# Redesigning a minibinder for a DUF6036 protein

The target is a DUF6036 domain-containing protein from Chlamydiota. The site of interest lies near the end of its sequence, where two helices and their connecting loop present a mix of hydrophobic, polar and charged side chains.

Target sequence: MDSNTLNRALETLGSYLSDKGLKYEMAAIGGGALLLLGRIIRPTKDLDIVALLDENVLISAHPLPAPLLKAIKEVGLALKLPENWINSAPADLWKMGLPEGFQDRLDPLHFGGLTIYCASRFDQICFKLYASVDQGPNSKHFEDLKKLNPSQEELKKAAIWCQTHDVSEEFARCLVEALHSLEG

The starting minibinder, 64 residues long: SQRGRDMIMAEKYRQIIVNLKKFIKVTEEAIAATGKESYIRLRKLLQAMLAYAKELLAATEAKI

Folding the sequences together gives this model.
């Protein structure tokens, strides 16, 4: 999905939800959120959600509520998108713990009955650094991280976040190697 | 219960402490391996990370 396709799909979903008297709020990360913010131009396969919001409180996106899941599937079929064009696979990051202040830095996009809260550039740097360590320096996540052009202060904070929640000594070594590749 | 939540939080802080100590060790080894003049930007970043990790470690230890 390019930016135009993703925005059209979200507008269609928002209208579908409004017609049903439904409202949902989702926190999005990854390539889809970056594309919505205009931070990248690379098409994305899906929109990754890390959490839902209910009365301004982050809650688990797994499982998705049945009415929301039905709406996602029906809009995807109508627009010839994959069944899982909205995807809650990043729920592991939510379990791991989000960067401090994550919710306060969210950037809302409104689509009628749907609100997409995009993770900030700093939070995306955290997630892309984690993914780069996990998948290696030749991954698309490392290329996205380079395009975000993180400062040393941002890398310091992101690196500490990566290792305070789920790191072996091997993960920490790979993290230093990834940082070396960025500075090199 | 409050006692049950406090025990869960204390265990989480202990795991964070373990991870910070591992990261401090790896960061110190990386600093030692980079030499004084060859990787100035990387060394500055690693030194800043080390200082911040030690600050977080002390703050986290104070919570238990």
């Amino acid at each position: 999905m390019d930016s135009n396709t993703l925005n059209r799909a979200l507008e269609t979903l928002g209208s579908y939800l409004s017609d049903k008297g439904l409202k949902y709020e989702m926190a999005a990360i990854g390539g889809g959120a970056l594309l919505l913010l205009g931070r990248i131009i690379r098409p994305t396969k899906d929109l990754d959600i890390v959490a839902l919001l209910d009365e301004n409180v982050l809650i688990s996106a797994h499982p998705l509520p049945a009415p929301l899941l039905k709406a996602i599937k029906e809009v995807g079929l109508a627009l010839k998108l994959p069944e899982n064009w909205i995807n809650s696979a990043p729920a592991d990051l939510w379990k791991m713990g989000l960067p401090e202040g994550f919710q306060d830095r969210l950037d809302p996009l409104h689509f009628g009955g749907l609100t997409i809260y995009c993770a900030s550039r700093f939070d995306q740097i955290c997630f892309k650094l984690y993914a780069s360590v996990d998948q290696g320096p030749n991954s698309k996540h490392f290329e996205d991280l380079k395009k975000l052009n993180p400062s040393q202060e941002e890398l310091k904070k992101a690196a500490i976040w990566c290792q305070t929640h789920d790191v072996s000594e091997e993960f920490a070594r790979c993290l230093v190697e990834a940082l070396h590749s960025l500075e090199g | 219960s409050q006692r049950g939540r406090d025990m869960i939080m204390a265990e989480k802080y202990r795991q964070i402490i373990v991870n910070l100590k591992k990261f401090i060790k790896v960061t110190e080894e990386a600093i030692a391996a980079t030499g004084k003049e060859s990787y100035i930007r990387l060394r500055k970043l690693l030194q800043a990370m080390l200082a911040y990790a030690k600050e977080l470690l002390a703050a986290t230890e104070a919570k238990i």

Every structure and binding outcome here comes from computation, not measurement. The starting design has no reliably predicted position on the target, and it serves as the first running best. Each round makes replacements in the binder and compares the variant with the running best.

## Round 1: Do isoleucine in place of Asn19 and leucine in place of Phe23 help?

Result: Predicted binding is weaker. The binder's first helix trades a polar amide and an aromatic ring for branched hydrocarbons. Neither design docks convincingly, so contacts cannot explain the loss.

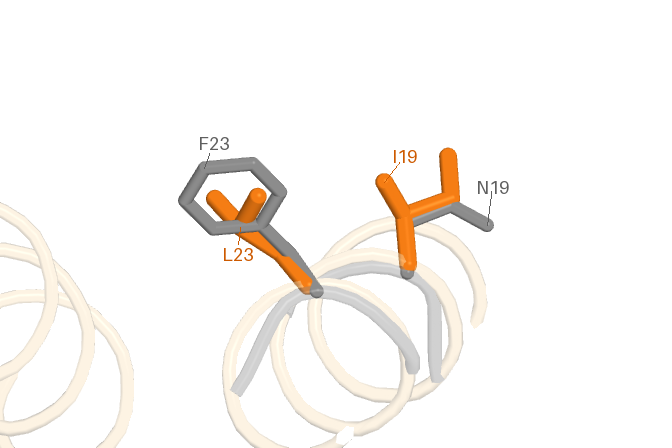
Isoleucine in place of Asn19 and leucine in place of Phe23, with old side chains gray and new ones orange; target residues, otherwise blue, are too distant to appear. Here and below, any dashes link polar atoms that lie close in one sampled model; a bond that most other predictions lack is treated as absent in the text.

## Round 2: What about tyrosine in place of Phe23 and lysine in place of Arg41?

Result: This variant is predicted to bind worse. The ring at 23 gains a hydroxyl, while position 41, on the second helix, stays positive. No dependable interface emerges.

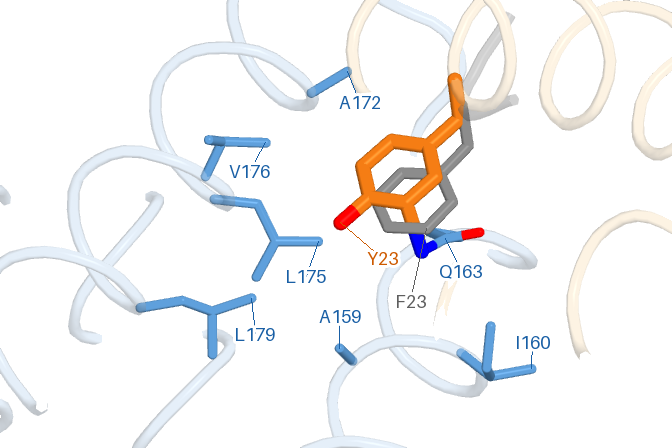
Tyrosine in place of Phe23, with target residues including Ile160, Gln163 and Leu175.

## Round 3: How do tyrosine in place of Asn19 and isoleucine in place of Ala30 fare?

Result: The pair weakens predicted binding. Both add bulk to the first helix, but the binder's placement remains uncertain.

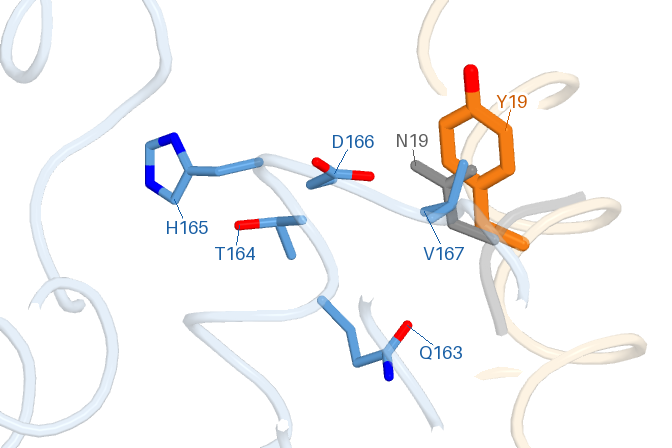
Tyrosine in place of Asn19, with the target's Gln163 through Val167.

## Round 4: What comes of lysine in place of Asn19 and tyrosines in place of Leu45 and Leu56?

Result: Predicted binding is weaker. The first helix gains a positive charge and the second gains two rings, with no trustworthy contacts to interpret.

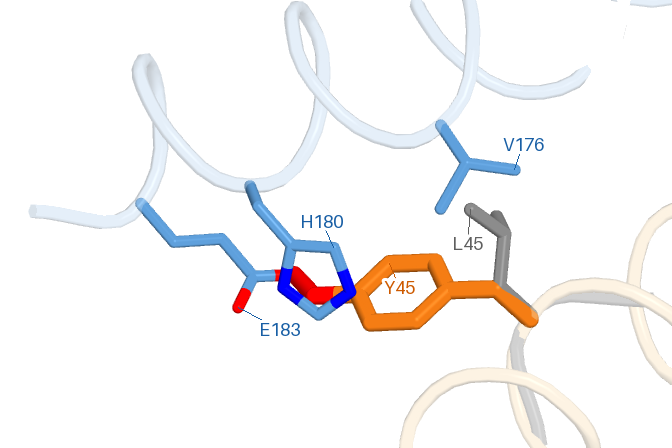
Tyrosine in place of Leu45, with the target's Val176, His180 and Glu183.

## Round 5: Do leucine in place of Phe23 and histidines in place of Lys25 and Leu45 help?

Result: The design is predicted to bind worse. It gives up a phenyl ring, a positive charge and hydrophobic character at 45, and which matters is unclear.

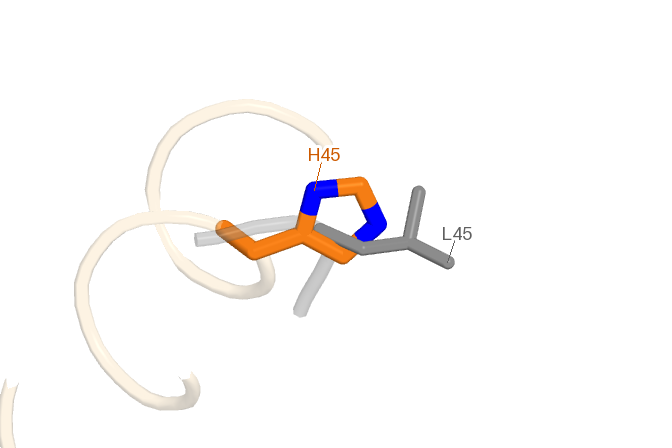
Histidine in place of Leu45, with no target residue near enough to show.

## Round 6: What about lysine in place of Ala48 and isoleucine in place of Leu56?

Result: These second-helix replacements weaken predicted binding. Isoleucine generally suits helices less well than leucine, but without a settled complex that is only a possible cause.

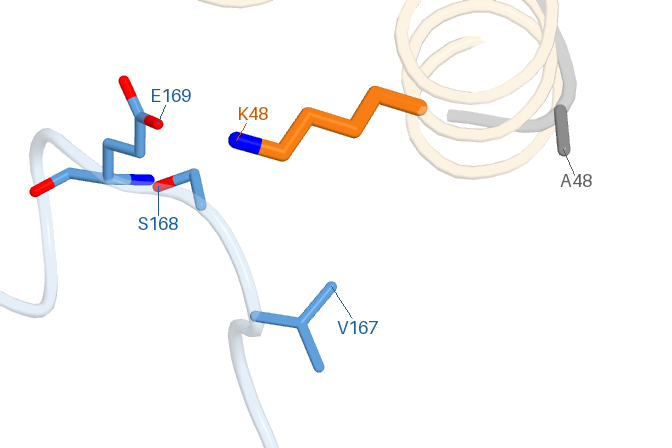
Lysine in place of Ala48, with the target's Val167, Ser168 and Glu169.

## Round 7: How do isoleucine in place of Leu20 and arginine in place of Ala53 fare?

Result: Predicted binding is weaker. A hydrophobic side chain changes shape on the first helix and a long, charged one appears on the second. The docking stays unresolved.

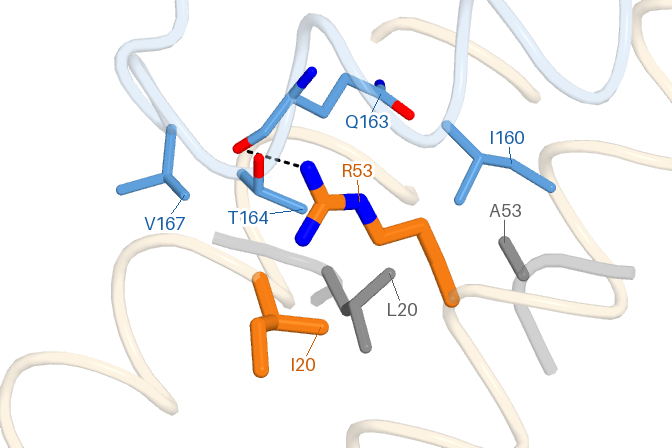
Isoleucine in place of Leu20 and arginine in place of Ala53, with the target's Ile160, Gln163, Thr164 and Val167.

## Round 8: What comes of leucine in place of Phe23 and glutamate in place of Ala48?

Result: This variant is predicted to bind worse, with no reliable contacts to say why. Leu23 has now appeared in three losses, though never alone.

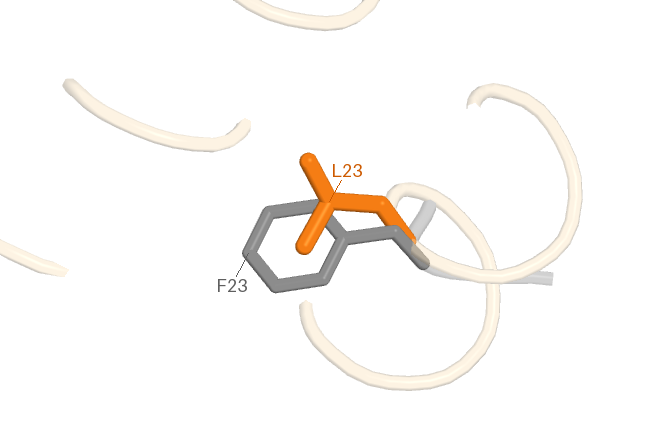
Leucine in place of Phe23, with no target residue close enough to draw.

## Round 9: Do tyrosine in place of Asn19, arginine in place of Lys22 and glutamine in place of Ala48 help?

Result: Predicted binding is weaker. All three side chains grow without changing the net charge, and no clear docking results. The starting design remains the running best.

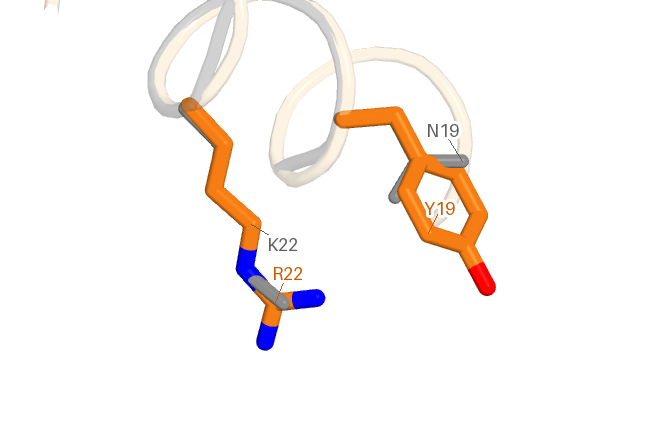
Tyrosine in place of Asn19 and arginine in place of Lys22, with no target residue in range.

## Round 10: What about asparagine in place of Arg41 and phenylalanine in place of Tyr52?

Result: Predicted binding is stronger, and both replacements enter the running best. The binder now takes a well-defined position. Its Asn41 rests against the target's Gln152 and makes a backbone hydrogen bond to it, while Phe52 lies on the target's Ile160, Gln163 and Thr164.

A nonpolar ring plausibly suits Ile160, and a short, neutral residue may fit more easily beside Gln152. The two effects cannot be separated.

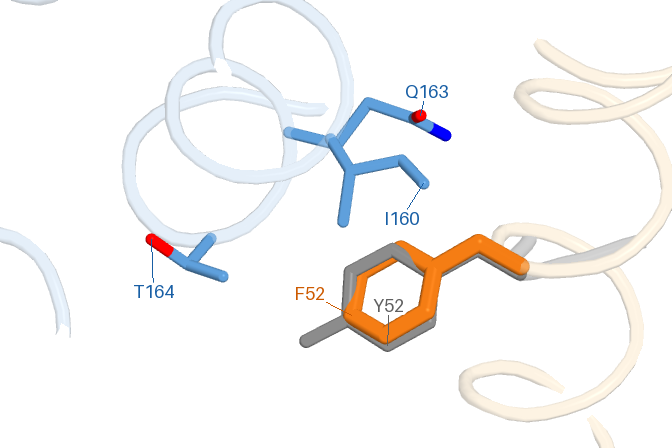
Phenylalanine in place of Tyr52, with the target's Ile160, Gln163 and Thr164.

## Round 11: How do glutamate in place of Val26, isoleucine in place of Met49 and valine in place of Ala53 fare?

Result: The variant is predicted to bind far worse, loses its defined position and is dropped. In the running best, Val26 meets the target's Ala172 and Arg173. Met49 nestles against the target's Ala159, Gln163 and Leu175, with a backbone hydrogen bond to Gln163, which Ala53 only grazes.

Branched isoleucine may not reach where flexible methionine does, and a charge at 26 may disturb a nonpolar contact.

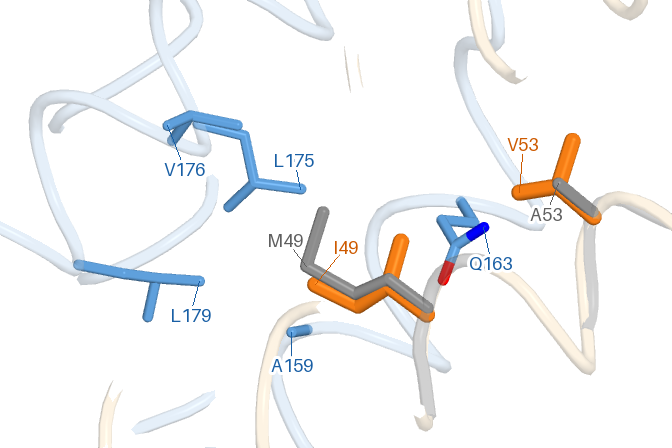
Isoleucine in place of Met49 and valine in place of Ala53, overlaid on the earlier complex with target residues including Ala159, Gln163 and Leu175.

## Round 12: What comes of methionine in place of Phe23 and tyrosines in place of Val26 and Phe52?

Result: Predicted binding is much stronger, and all three are carried forward. The binder shifts on the target. Where Phe23 touched the target's Gln163, Val167 and Ala172, Met23 meets Gln163 and Thr164. Tyr26 keeps the contact with Ala172, leaves Arg173 and reaches Ser168 and Glu169. Tyr52 stays on Ile160 but exchanges Gln163 and Thr164 for Lys156 and Lys157, whose long, charge-tipped chains may suit a ring bearing a hydroxyl.

Elsewhere, the binder's Lys22 takes over from Leu20 against the target's Val167, and its Leu45 gains Leu179. Its Asn41 and Leu46 stop packing against Gln152 and Val176 respectively, and its Glu29 comes near the like-charged Glu169. The gain may reflect the whole rearrangement.

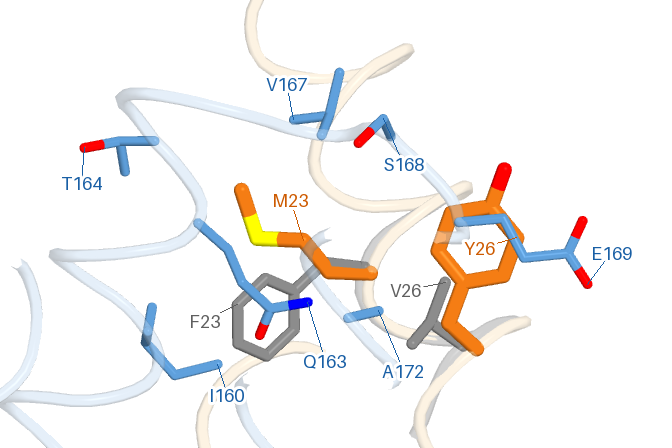
Methionine in place of Phe23 and tyrosine in place of Val26, with target residues including Gln163, Thr164, Ser168 and Glu169.

## Round 13: Do arginine in place of Asn41 and phenylalanine in place of Tyr52 help?

Result: Predicted binding is far weaker, and the docking becomes uncertain. In the running best, Asn41 has its backbone hydrogen bond to the target's Gln152 and touches Glu183, while Tyr52 covers Lys156, Lys157 and Ile160. Arginine might be expected to pair with Glu183, but a nearby opposite charge does not rescue this variant.

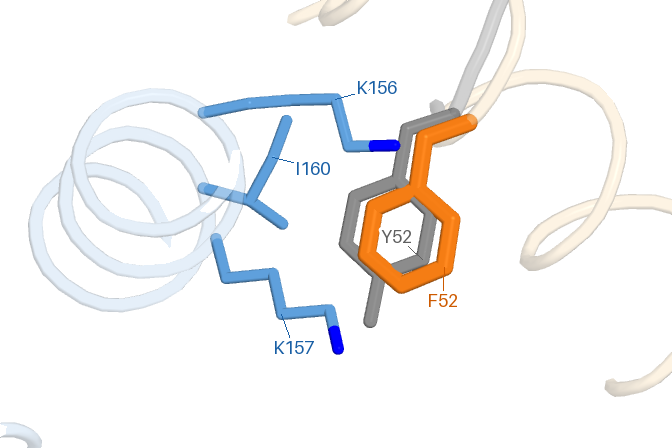
Phenylalanine in place of Tyr52, with the target's Lys156, Lys157 and Ile160.

## Round 14: What about phenylalanines in place of Met23 and Tyr52?

Result: This design is predicted to bind much worse, so the running best stands. No dependable interface replaces Met23's contacts with the target's Gln163 and Thr164, or Tyr52's with the lysines and Ile160.

Phe52 is common to this loss and the previous one, yet was part of round 10's gain. The hydroxyl may matter only once the binder has shifted, though no variant tests it alone.

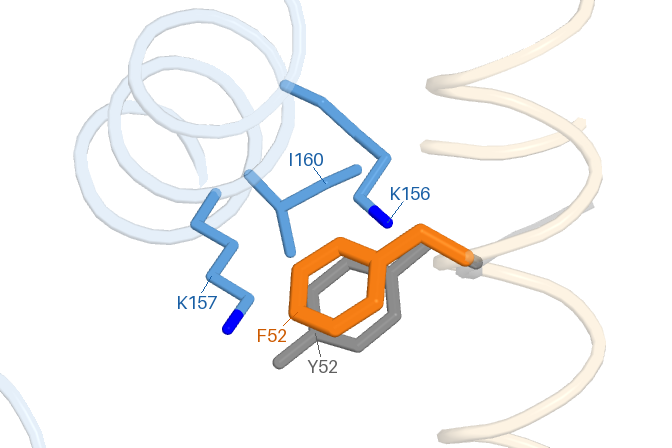
Phenylalanine in place of Tyr52, overlaid on the earlier complex with the target's Lys156, Lys157 and Ile160.

## Round 15: How do tyrosine in place of Asn19 and leucine in place of Ala30 fare?

Result: Predicted binding is much stronger, and both are kept. Asn19 touched only the target's Val167, whereas Tyr19 spans Val167, Ser168 and Glu169. Ala30 touched the target's Val176, but Leu30 has no lasting partner.

The binder shifts again. Its Met9 and Lys12 reach the target's Thr164, with Lys12 hydrogen-bonding to that residue's backbone. Its Lys22 leaves Val167, and its Met23 leaves Gln163 and Thr164. A broad ring plausibly covers the loop better, but Tyr19 also appeared in the losses of rounds 3 and 9, so any benefit seems to depend on the surrounding sequence.

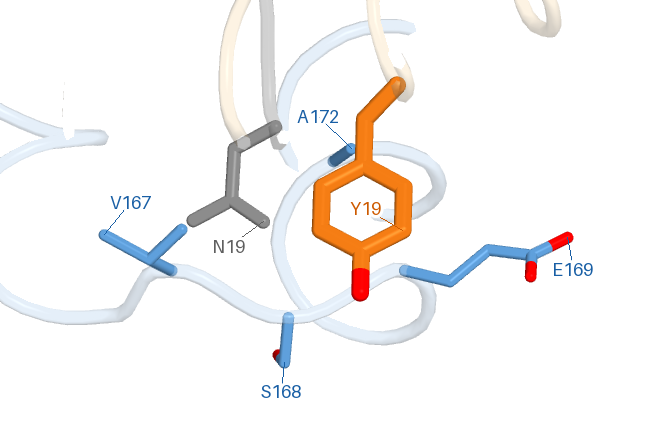
Tyrosine in place of Asn19, with the target's Val167, Ser168, Glu169 and Ala172.

## The resulting design

The overall best comes from round 15 and is predicted to bind far better than the start, with a confidently modelled interface. It carries Tyr19, Met23, Tyr26, Leu30 and Asn41, with the original Tyr52 restored.

Final sequence: SQRGRDMIMAEKYRQIIVYLKKMIKYTEELIAATGKESYINLRKLLQAMLAYAKELLAATEAKI

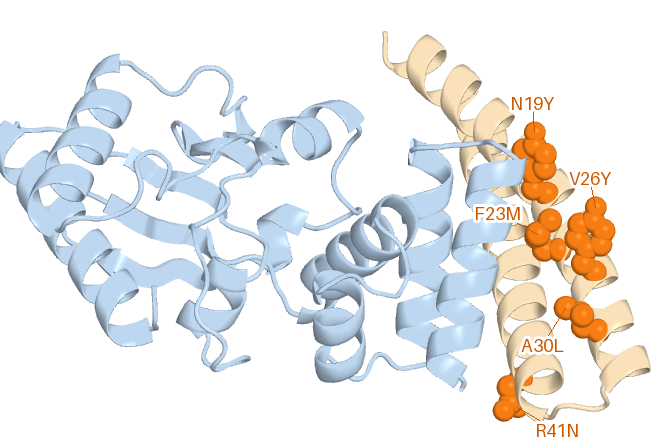
The final complex, with the target pale blue, the binder pale orange and side chains that differ from the start as orange spheres.

## What this target wants from a binder

The predictions favor hydrophobic side chains against the target's helices. The binder's Leu42, Leu45, Leu46 and Met49 together cover the target's Leu155, Ala159, Ile160, Val176 and Leu179, while flexible Met23 meets Ala172, Arg173 and Val176. They also favor tyrosine at binder position 52, beside the target's Lys156 and Lys157, and at 19, which joins Gln15 and Ile16 around the target's Val167.

Polar contacts complete the modelled interface. The binder's Lys12 hydrogen-bonds to the backbone of Thr164, its Lys22 forms a salt bridge with Glu169, its Ser38 hydrogen-bonds to His180, and its neutral Asn41 sits against Glu183.

The predictions disfavor pairing Phe52 with a return to Arg41 or Phe23 once Tyr26 is present, and also the combination of Glu26, Ile49 and Val53. Because no replacement is tested alone and the binder moves as its sequence changes, these preferences apply to combinations more securely than to single residues.